Target: FeS cluster biogenesis domain-containing protein (possibly a single domain of it), MQIHFDEGATEKIQPHLGDDKKLLLTFEDGVGPYSQHAMIHMQVQFSLNVVKASDPATDYDTEIDSNLGPILIKGYSQEDLNAHMNVHFNKTLNTLVLSGDGGDIDTNMGFIDFTEANGVRNNPAR

Starting binder, a 90-residue minibinder: MRYKNLSEKEVLEILARNGLTLEEYIEKAVREGNAVEIPSKKEGLPPLYRIKLDGEILPTFPDAPESYLLVRRDKDGNIKAYLVPYYKNQ

Structure prediction before any mutation:
């Protein structure tokens, strides 16, 4: 299972990365420290999260490969994903799009950097 | 790992001891206001139900403020079920 971030998505995400951080792909079920109940009603299925490497992620028990490094997921969310996935940035809508082998998975994927004081400073759509 | 996987057999046995099918349990939870349906955008994948637990039928996590059952049938019709604790920020 792997994700490829295109150039536009990489430009948006890579400034938030670092050796002291990790990436999570969060299924927005309202469960765990990085998914709020309100996300279910906003029709966001997944969010990409940047957290400190030391932050808890005990429910994120599955690792997937990407061109931006390893990404941790909740293992039970795999049914909603594909073996080969892409993330692209839609400049017209200012959104991240997660897609897979069968088409789009989430055309408005969230992006939250939890290491910043106000969350994702560079993604106001979240 | 904090969440727990329940086998289809375990779920059905627990519910049967309480006189319930899975469908009846989900309907009961919806009627009581304890269920949220999480639809999948992936074609052909049935919705996931998130059911708030009180410990009467299925167990809860005693150290968590809330506990949920996440349950659906997969594309092959098999029951997938997970007991999950809820924590607000770590």
């Amino acid at each position: 299972m792997q994700i490829h971030f295109d150039e536009g998505a990489t430009e948006k995400i890579q400034p938030h990365l670092g050796d002291d951080k990790k990436l999570l792909l969060t299924f927005e079920d309202g469960v765990g420290p990085y998914s709020q109940h309100a996300m279910i009603h906003m029709q966001v299925q997944f969010s990409l999260n940047v957290v400190k490497a030391s932050d808890p992620a005990t429910d994120y028990d599955t690792e997937i490969d990407s061109n931006l490094g390893p990404i941790l997921i909740k293992g039970y969310s795999q049914e909603d994903l594909n073996a080969h996935m892409n993330v692209h940035f839609n400049k017209t809508l200012n959104t991240l799009v997660l897609s897979g082998d069968g088409g789009d998975i989430d055309t408005n994927m969230g992006f939250i950097d939890f290491t910043e004081a106000n969350g994702v400073r560079n993604n106001p759509a979240r | 790992m904090r969440y727990k996987n329940l086998s289809e057999k375990e779920v059905l046995e627990i519910l049967a001891r309480n006189g319930l099918t899975l469908e009846e349990y989900i309907e009961k939870a919806v009627r009581e206001g304890n269920a949220v349906e999480i639809p999948s955008k992936k074609e052909g994948l049935p919705p996931l139900y998130r059911i708030k637990l009180d410990g009467e039928i299925l167990p809860t996590f005693p150290d968590a403020p809330e506990s949920y059952l996440l349950v659906r049938r997969d594309k092959d019709g098999n029951i997938k079920a997970y007991l999950v604790p809820y924590y607000k920020n770590q």

All the structures and binding outcomes below were computed by a prediction model; none was measured at the bench.

### Candidate 1: Arg72Lys, Pro85Val

Here's my read on Arg72Lys plus Pro85Val: probably a large loss in affinity. The parent stayed as it was. Arg72, on the binder's third strand, formed salt bridges with the target's Glu79 and Asp80. Pro85, on strand 4, only grazed the target's Val31. The model found no placement it trusted for the variant, so there are no new contacts to read. Lysine keeps the positive charge, so charge alone can't explain the drop; arginine's larger, more hydrogen-bonding head group may matter here, though Pro85Val could share the blame.

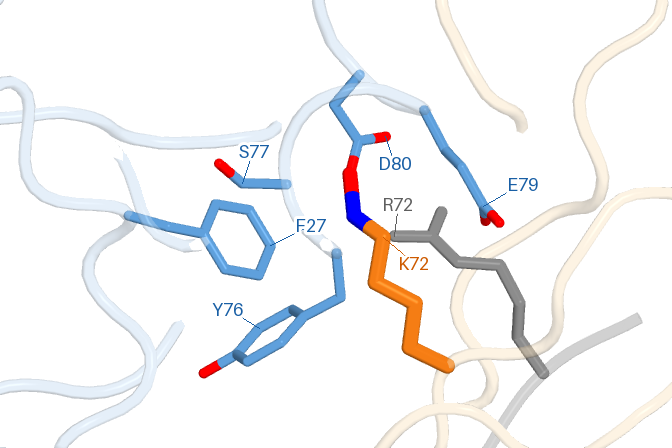
Arg72Lys near the target's Glu79, Asp80 and Tyr76, with the old side chain in gray, the new one in orange and the target in blue. These views use one predicted model apiece and draw its polar contacts as dashes; the text counts only contacts that most of the models share.

### Candidate 2: Lys42Tyr, Tyr82Phe

The Lys42Tyr and Tyr82Phe variant is likely to bind the target far less avidly than the parent, which was kept. Lys42 sits in a binder loop, where its side chain hydrogen-bonded to the backbone of the target's Glu79 and Leu81 and lay against Asp80. Tyr82, on strand 4, rested on the target's Tyr76. Neither new residue could be placed reliably. Tyrosine at 42 gives up a positive charge beside acidic residues, which probably hurt; Phe82 keeps the ring and loses only a hydroxyl, but its share can't be separated.

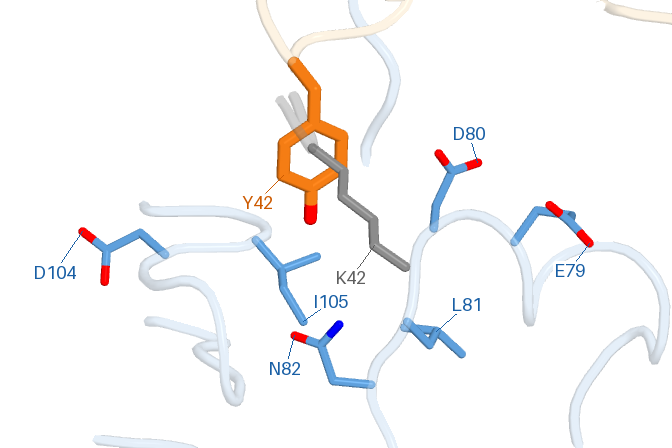
Lys42Tyr beside the target's Glu79, Asp80 and Leu81.

### Candidate 3: Val36Phe, Lys41Glu

With Val36Phe and Lys41Glu, predicted binding weakens, clearly but not drastically, and the parent was retained. Val36, on the binder's first strand, packed against the target's Ile40. Lys41, in the following loop, paired with the target's Asp106, hydrogen-bonded to the backbone of Gln43 and touched Gln45. The new pose was too uncertain to interpret. Glutamate at 41 would put a negative charge where a positive one had faced Asp106, a likely source of repulsion, though the bulkier Phe36 may also have contributed.

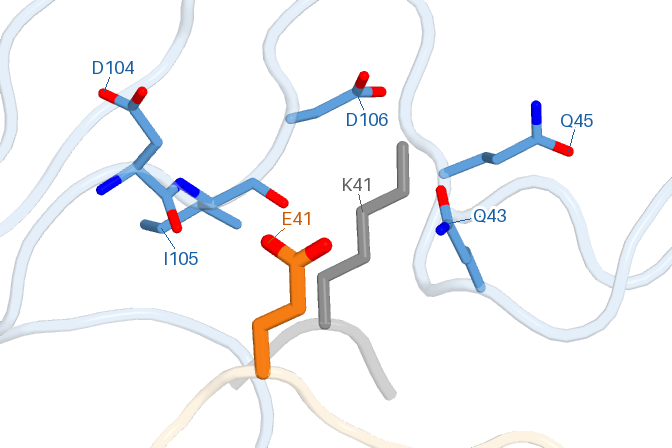
Lys41Glu near the target's Gln43, Gln45 and Asp106.

### Candidate 4: Asn5Lys, Lys41Gln

Here's my read on Asn5Lys plus Lys41Gln: probably a gain in affinity, and a clear one. Both changes were carried forward into a new parent. The binder's Gln41 gave up the salt bridge to the target's Asp106, but its side chain now hydrogen-bonded to Thr107, both side chain and backbone, while its own backbone bonded to Gln45. It also packed on Gln45, Ile105 and Asp106. Elsewhere, the binder's Ser40 lost its hydrogen bond to Asp80, and Arg72 lost Glu79 but kept Asp80. A neutral, polar side chain seems to suit this stretch of the target. Residue 5 had no steady target contact before or after, yet its effect was never tested alone.

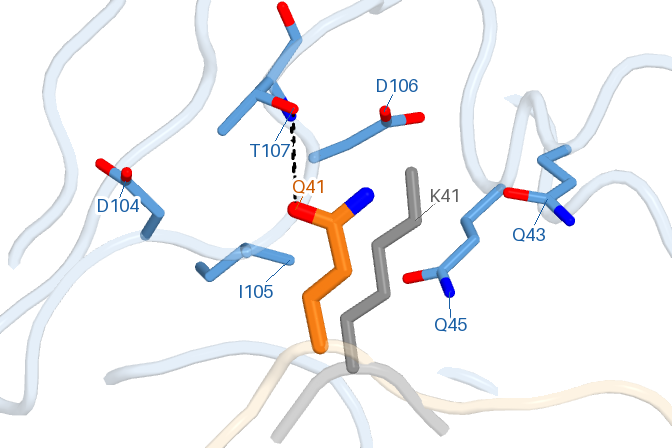
Lys41Gln with the target's Gln45, Ile105, Asp106 and Thr107.

### Candidate 5: Met1Gln, Pro39Thr

The Met1Gln and Pro39Thr variant is likely to bind the target less avidly than the parent, so neither change was kept. Met1, at the start of the binder, had packed on the target's Asp61; Gln1 made only glancing contact there and with Thr58 and Asp59. In the loop, Pro39's backbone bond to the target's Gln45 was replaced by Thr39 bonds to Met42 and Val44. The whole pose shifted: Val36 lost Ile40, Ile38 swapped Asp29 for Val44, and Gln41 lost its backbone bond to Gln45. The new hydrogen bonds probably didn't make up for contacts lost elsewhere.

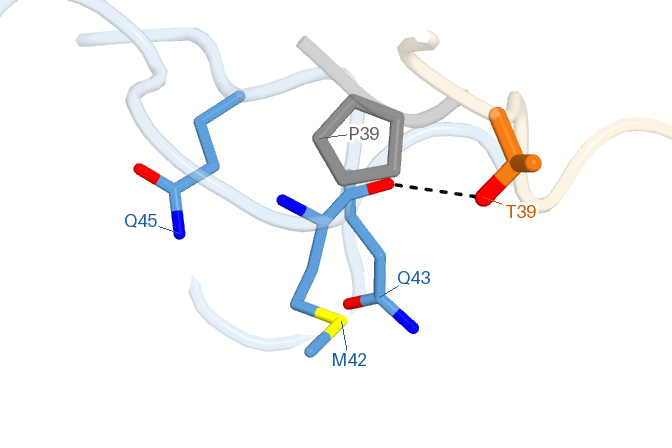
Pro39Thr near the target's Met42, Gln43 and Gln45.

### Candidate 6: Arg50Leu, Gln90Asn

With Arg50Leu and Gln90Asn, predicted binding weakens greatly; the parent held its place. Arg50, on the binder's second strand, had hydrogen-bonded to the target's His37 and to the backbone of Asp29. Leu50 only skimmed Asp29, Val31 and His37, and the binder's Leu45 also lost its contact with Glu79. At the far end of the chain, Gln90 had brushed the target's Gly32 and Pro33, while Asn90 reached nothing steadily. Leucine's side chain can't hydrogen-bond, which is the likelier problem, though the pair wasn't split.

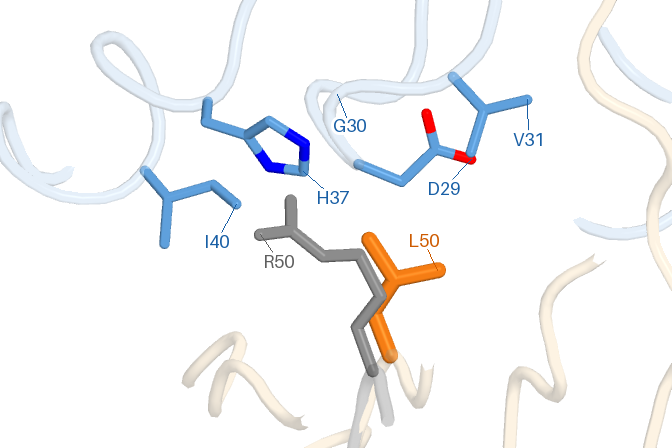
Arg50Leu near the target's Asp29, Val31 and His37.

### Candidate 7: Arg72Tyr, Pro85Val

Here's my read on Arg72Tyr plus Pro85Val: probably a large loss in affinity. The parent remained in use. In it, the binder's Arg72 held a salt bridge with the target's Asp80, and Pro85 lightly touched Val31. The model offered no dependable position for either replacement. Tyrosine is neutral and can't form that salt bridge, a plausible reason for the drop. Pro85Val was present again, however, so this candidate doesn't settle position 72 alone.

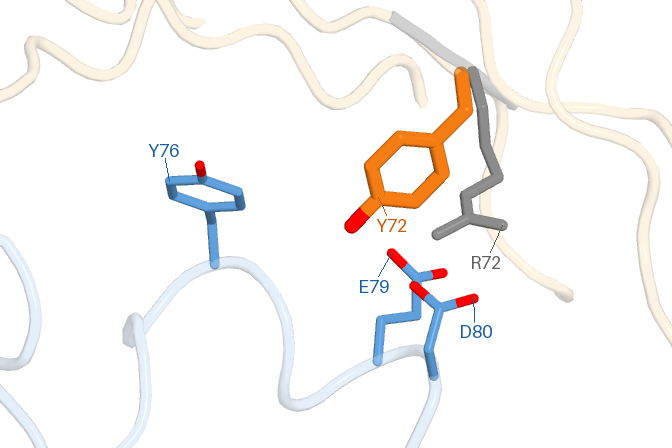
Arg72Tyr laid onto the earlier design's pose, with the target's Tyr76, Glu79 and Asp80.

### Candidate 8: Lys42Phe, Pro85Met

The Lys42Phe and Pro85Met variant is likely to bind the target far less avidly than the parent, and it was dropped. The binder's Lys42 was still hydrogen-bonded to the backbone of the target's Glu79 and Leu81 and packed on Asp80; Pro85 still barely met Val31. No trustworthy pose emerged. Phenylalanine has neither a charge nor a hydrogen-bonding group in its side chain, so it probably can't do lysine's job. What Met85 added to the loss is unknown.

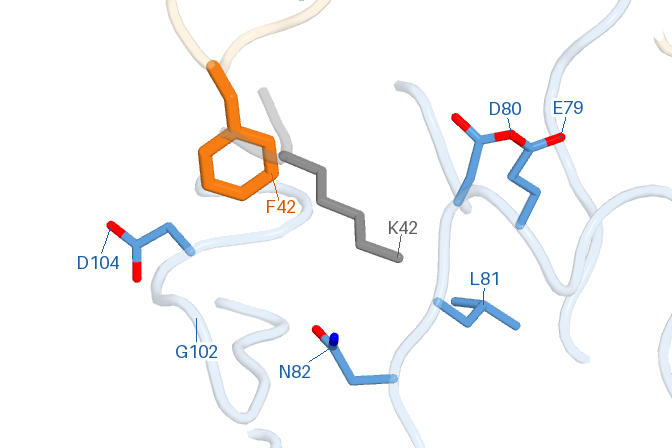
Lys42Phe laid onto the earlier design's pose, near the target's Glu79, Asp80 and Leu81.

### Candidate 9: Arg72Gln, Val84Ile

With Arg72Gln and Val84Ile, predicted binding weakens by a wide margin, leaving the parent unchanged. The binder's Arg72 was salt-bridged to the target's Asp80. Val84, on strand 4, packed on the target's Val31 and Tyr76. The variant's interface couldn't be modelled with confidence. Glutamine is polar but uncharged, so losing the salt bridge is one likely cause. Isoleucine is only slightly larger than valine, but a tight fit at 84 can't be ruled out.

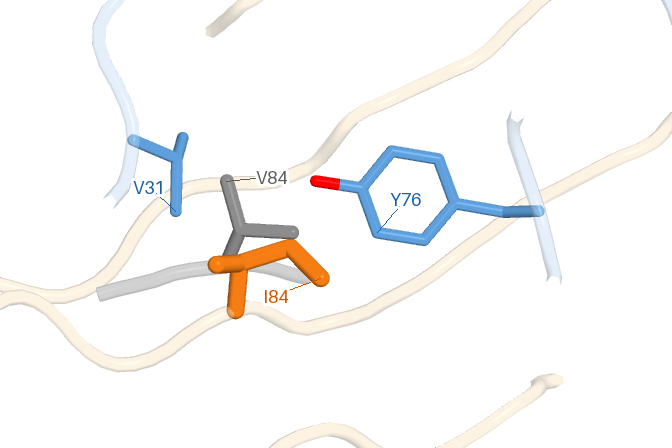
Val84Ile near the target's Val31 and Tyr76.

### Candidate 10: Ile38Leu, Lys42Glu

Here's my read on Ile38Leu plus Lys42Glu: probably a large loss in affinity, so the parent was not replaced. Ile38, in a binder loop, packed on the target's Asp29 and Ile40, while Lys42 kept its bonds to the backbone of Glu79 and Leu81. Neither replacement had a reliable pose. Glutamate at 42 would bring a negative charge up to the acidic Glu79 and Asp80, the likelier trouble. Leucine is as greasy as isoleucine but differently shaped, and its effect wasn't isolated.

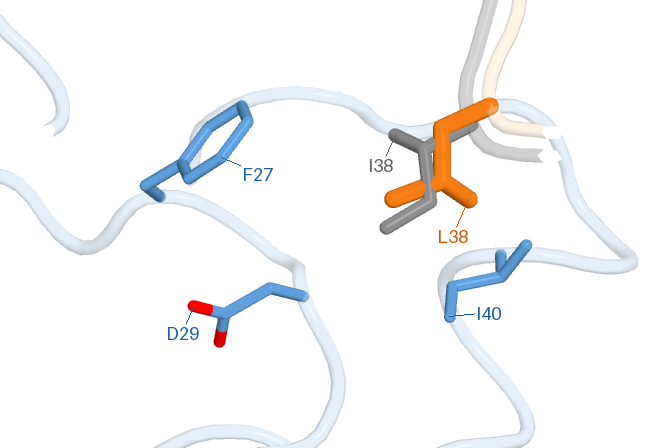
Ile38Leu laid onto the earlier design's pose, with the target's Phe27, Asp29 and Ile40.

### Candidate 11: Glu37Lys, Leu48Tyr, Tyr82Trp

The Glu37Lys, Leu48Tyr and Tyr82Trp variant is likely to bind the target more avidly than the parent, by a clear step, and all three changes were carried forward. On strand 1, Lys37 only brushed the target's Ile40, as Glu37 had. Tyr48, in a loop, still packed on Phe27, and Trp82 still sat on Tyr76. The binder's Ile38 gained Phe27 and Arg72 regained Glu79, while Leu45 lost Glu79 and Asp74 no longer crowded that residue with like charge. Larger aromatic surfaces against Phe27 and Tyr76 may have helped, but the credit can't be divided.

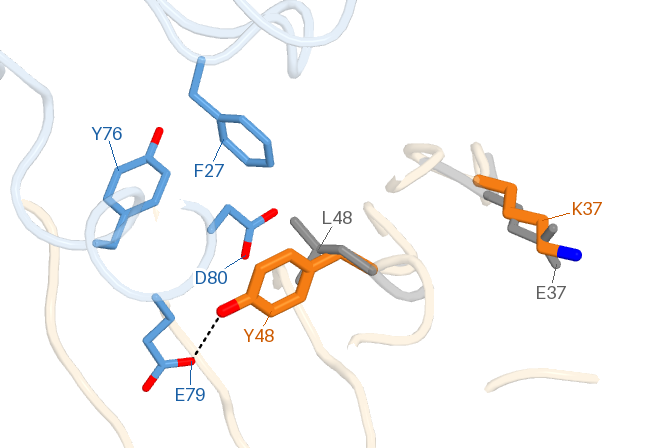
Leu48Tyr and Glu37Lys, with the target's Phe27, Tyr76, Glu79 and Asp80.

### Candidate 12: Gln41Ser, Arg50Tyr, Pro85Lys

With Gln41Ser, Arg50Tyr and Pro85Lys, predicted binding weakens greatly, and the parent stood. The binder's Gln41 had been bonded to the target's Gln45, Asp106 and Thr107. Arg50 hydrogen-bonded to the backbone of Asp29 and packed on His37, while Pro85 just reached Val31 and Asp59. The model couldn't settle the new interface. Serine is much shorter than glutamine and tyrosine lacks arginine's charge, so either could have cost contacts; three changes at once leave the cause open.

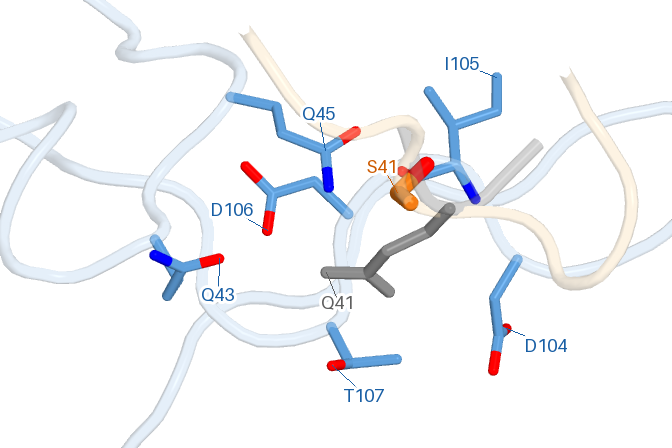
Gln41Ser laid onto the earlier design's pose, near the target's Gln45, Asp106 and Thr107.

### Candidate 13: Arg50Ser, Val84Met

Here's my read on Arg50Ser plus Val84Met: probably a large loss in affinity. The parent carried on. The binder's Arg50 still bonded to the backbone of the target's Asp29 and packed on His37, and Val84 lay on Val31 and Tyr76. No believable pose came back. Serine is small and uncharged, so it probably can't replace arginine's reach, but Met84 may have added to the damage.

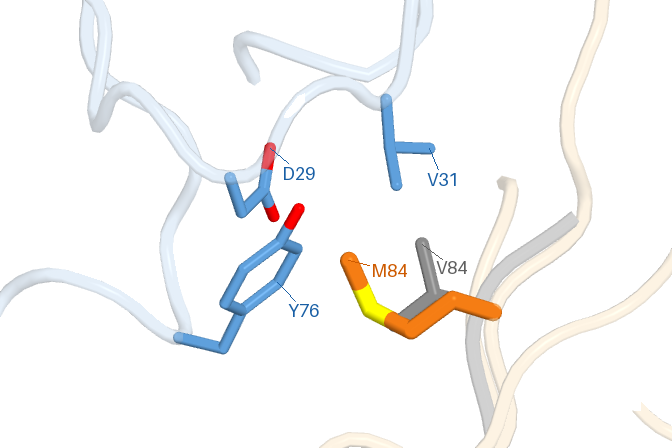
Val84Met laid onto the earlier design's pose, with the target's Asp29, Val31 and Tyr76.

### Candidate 14: Pro65Glu, Lys88Pro

The Pro65Glu and Lys88Pro variant is likely to bind the target far more avidly than the parent, and both changes were carried forward. Glu65, on strand 3, made no steady target contact, just like Pro65. Pro88, near the end of the chain, merely grazed the target's Pro33. The visible gains were elsewhere: the binder's Arg2 formed a salt bridge and a backbone hydrogen bond with Asp59, and Tyr86 packed on Arg126. The contacts don't show how the two changes produced this.

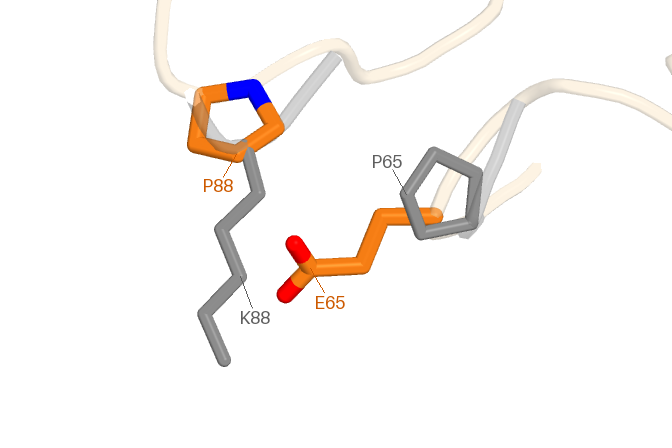
Lys88Pro and Pro65Glu, with no target residue close enough to be drawn.

### Candidate 15: Arg50Gln, Tyr87Ala

With Arg50Gln and Tyr87Ala, predicted binding weakens by a wide margin, and the parent was kept. The binder's Arg50 hydrogen-bonded to the backbone of the target's Asp29; Tyr87 lightly touched Gly32, Pro33 and Asp59. The variant gave no pose worth reading. Glutamine can hydrogen-bond but is shorter than arginine and uncharged, which may be why it fell short. Removing the Tyr87 ring could also have contributed.

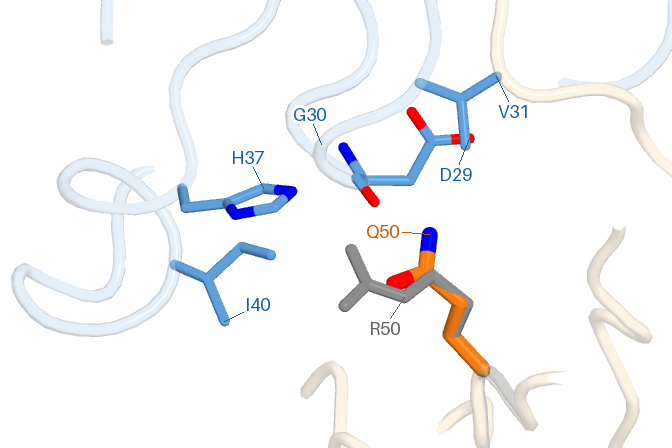
Arg50Gln laid onto the earlier design's pose, near the target's Asp29, Val31 and His37.

### Candidate 16: Val36Ala, Tyr86Trp, Gln90His

Here's my read on Val36Ala, Tyr86Trp and Gln90His together: probably a large loss in affinity, with the parent left in place. The binder's Val36 packed on the target's Ile40, Tyr86 covered Val31, Gly32 and Arg126, and Gln90 shared a backbone hydrogen bond with Thr58. The new arrangement wasn't resolved. Alanine offers less greasy surface to Ile40, and tryptophan may be too bulky at 86, but nothing here tells the three apart.

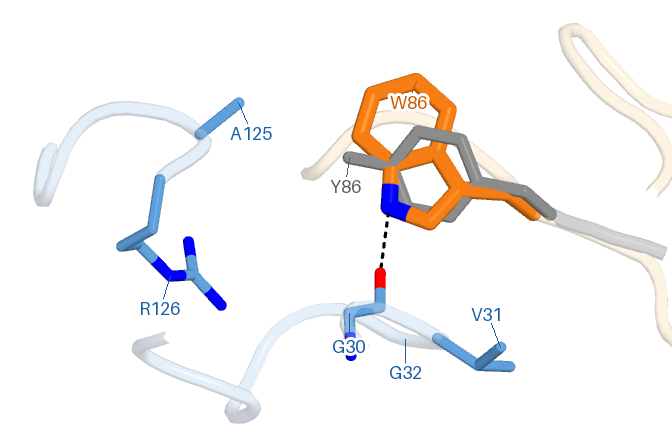
Tyr86Trp near the target's Val31, Gly32 and Arg126.

### Candidate 17: Ile38Ala, Gln41Lys

The Ile38Ala and Gln41Lys variant is likely to bind the target far less avidly than the parent, so it was set aside. The binder's Ile38 packed on the target's Phe27, Asp29 and Ile40, and Gln41 bonded to Gln45 and Thr107. Neither replacement was placed with confidence. Alanine is too small to fill isoleucine's space, and Lys41 restores the starting residue, probably at the expense of the Thr107 bonds. Which change cost more is unclear.

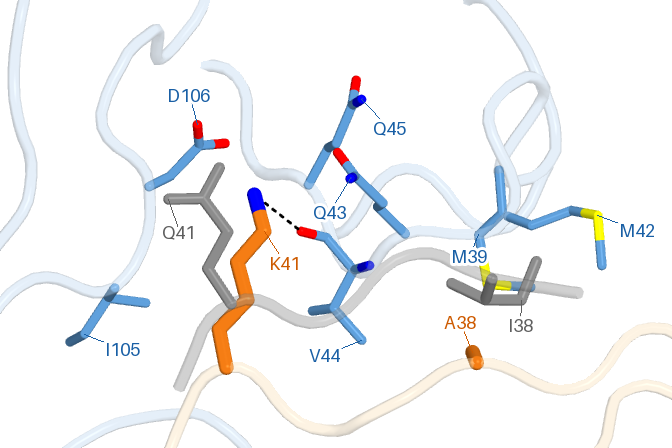
Gln41Lys and Ile38Ala, with the target's Gln43, Gln45 and Asp106.

### Where it ended up

The best design was the parent from candidate 14, predicted to bind far better than the start, with a confidently modelled interface: MRYKKLSEKEVLEILARNGLTLEEYIEKAVREGNAVKIPSQKEGLPPYYRIKLDGEILPTFPDAEESYLLVRRDKDGNIKAWLVPYYPNQ

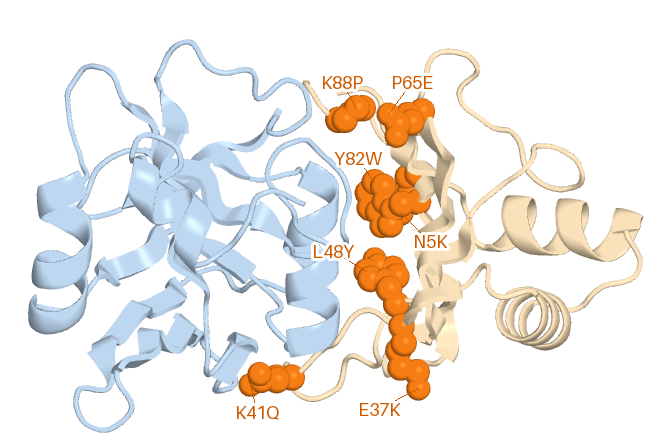
The whole final complex, with the target in pale blue, the binder in pale orange and the side chains that differ from the start as orange spheres.

### What this target wants from a binder

The predictions favor positive charge facing the target's acidic Glu79 and Asp80. Keep arginine at 72: lysine, tyrosine and glutamine all came with large predicted losses. Keep lysine at 42, where tyrosine, phenylalanine and glutamate fared no better. Arginine also looks best at 50, beside the target's Asp29; leucine, tyrosine, serine and glutamine all failed there. Each of those changes had company, so the pattern is stronger than any single case.

At 41, near Gln45 and Thr107, glutamine is favored over lysine, glutamate and serine. Greasy side chains suit 36 and 38, against Ile40 and Phe27, and valine looks safest at 84, against Val31 and Tyr76. Aromatics at 48 and 82 sit well on Phe27 and Tyr76. Avoid negative charge at 41 and 42, and be wary of altering Pro85, since every candidate that did so fell far behind, always with other changes. Finally, Glu65 and Pro88 are worth keeping as a pair, even though their contacts don't explain the benefit.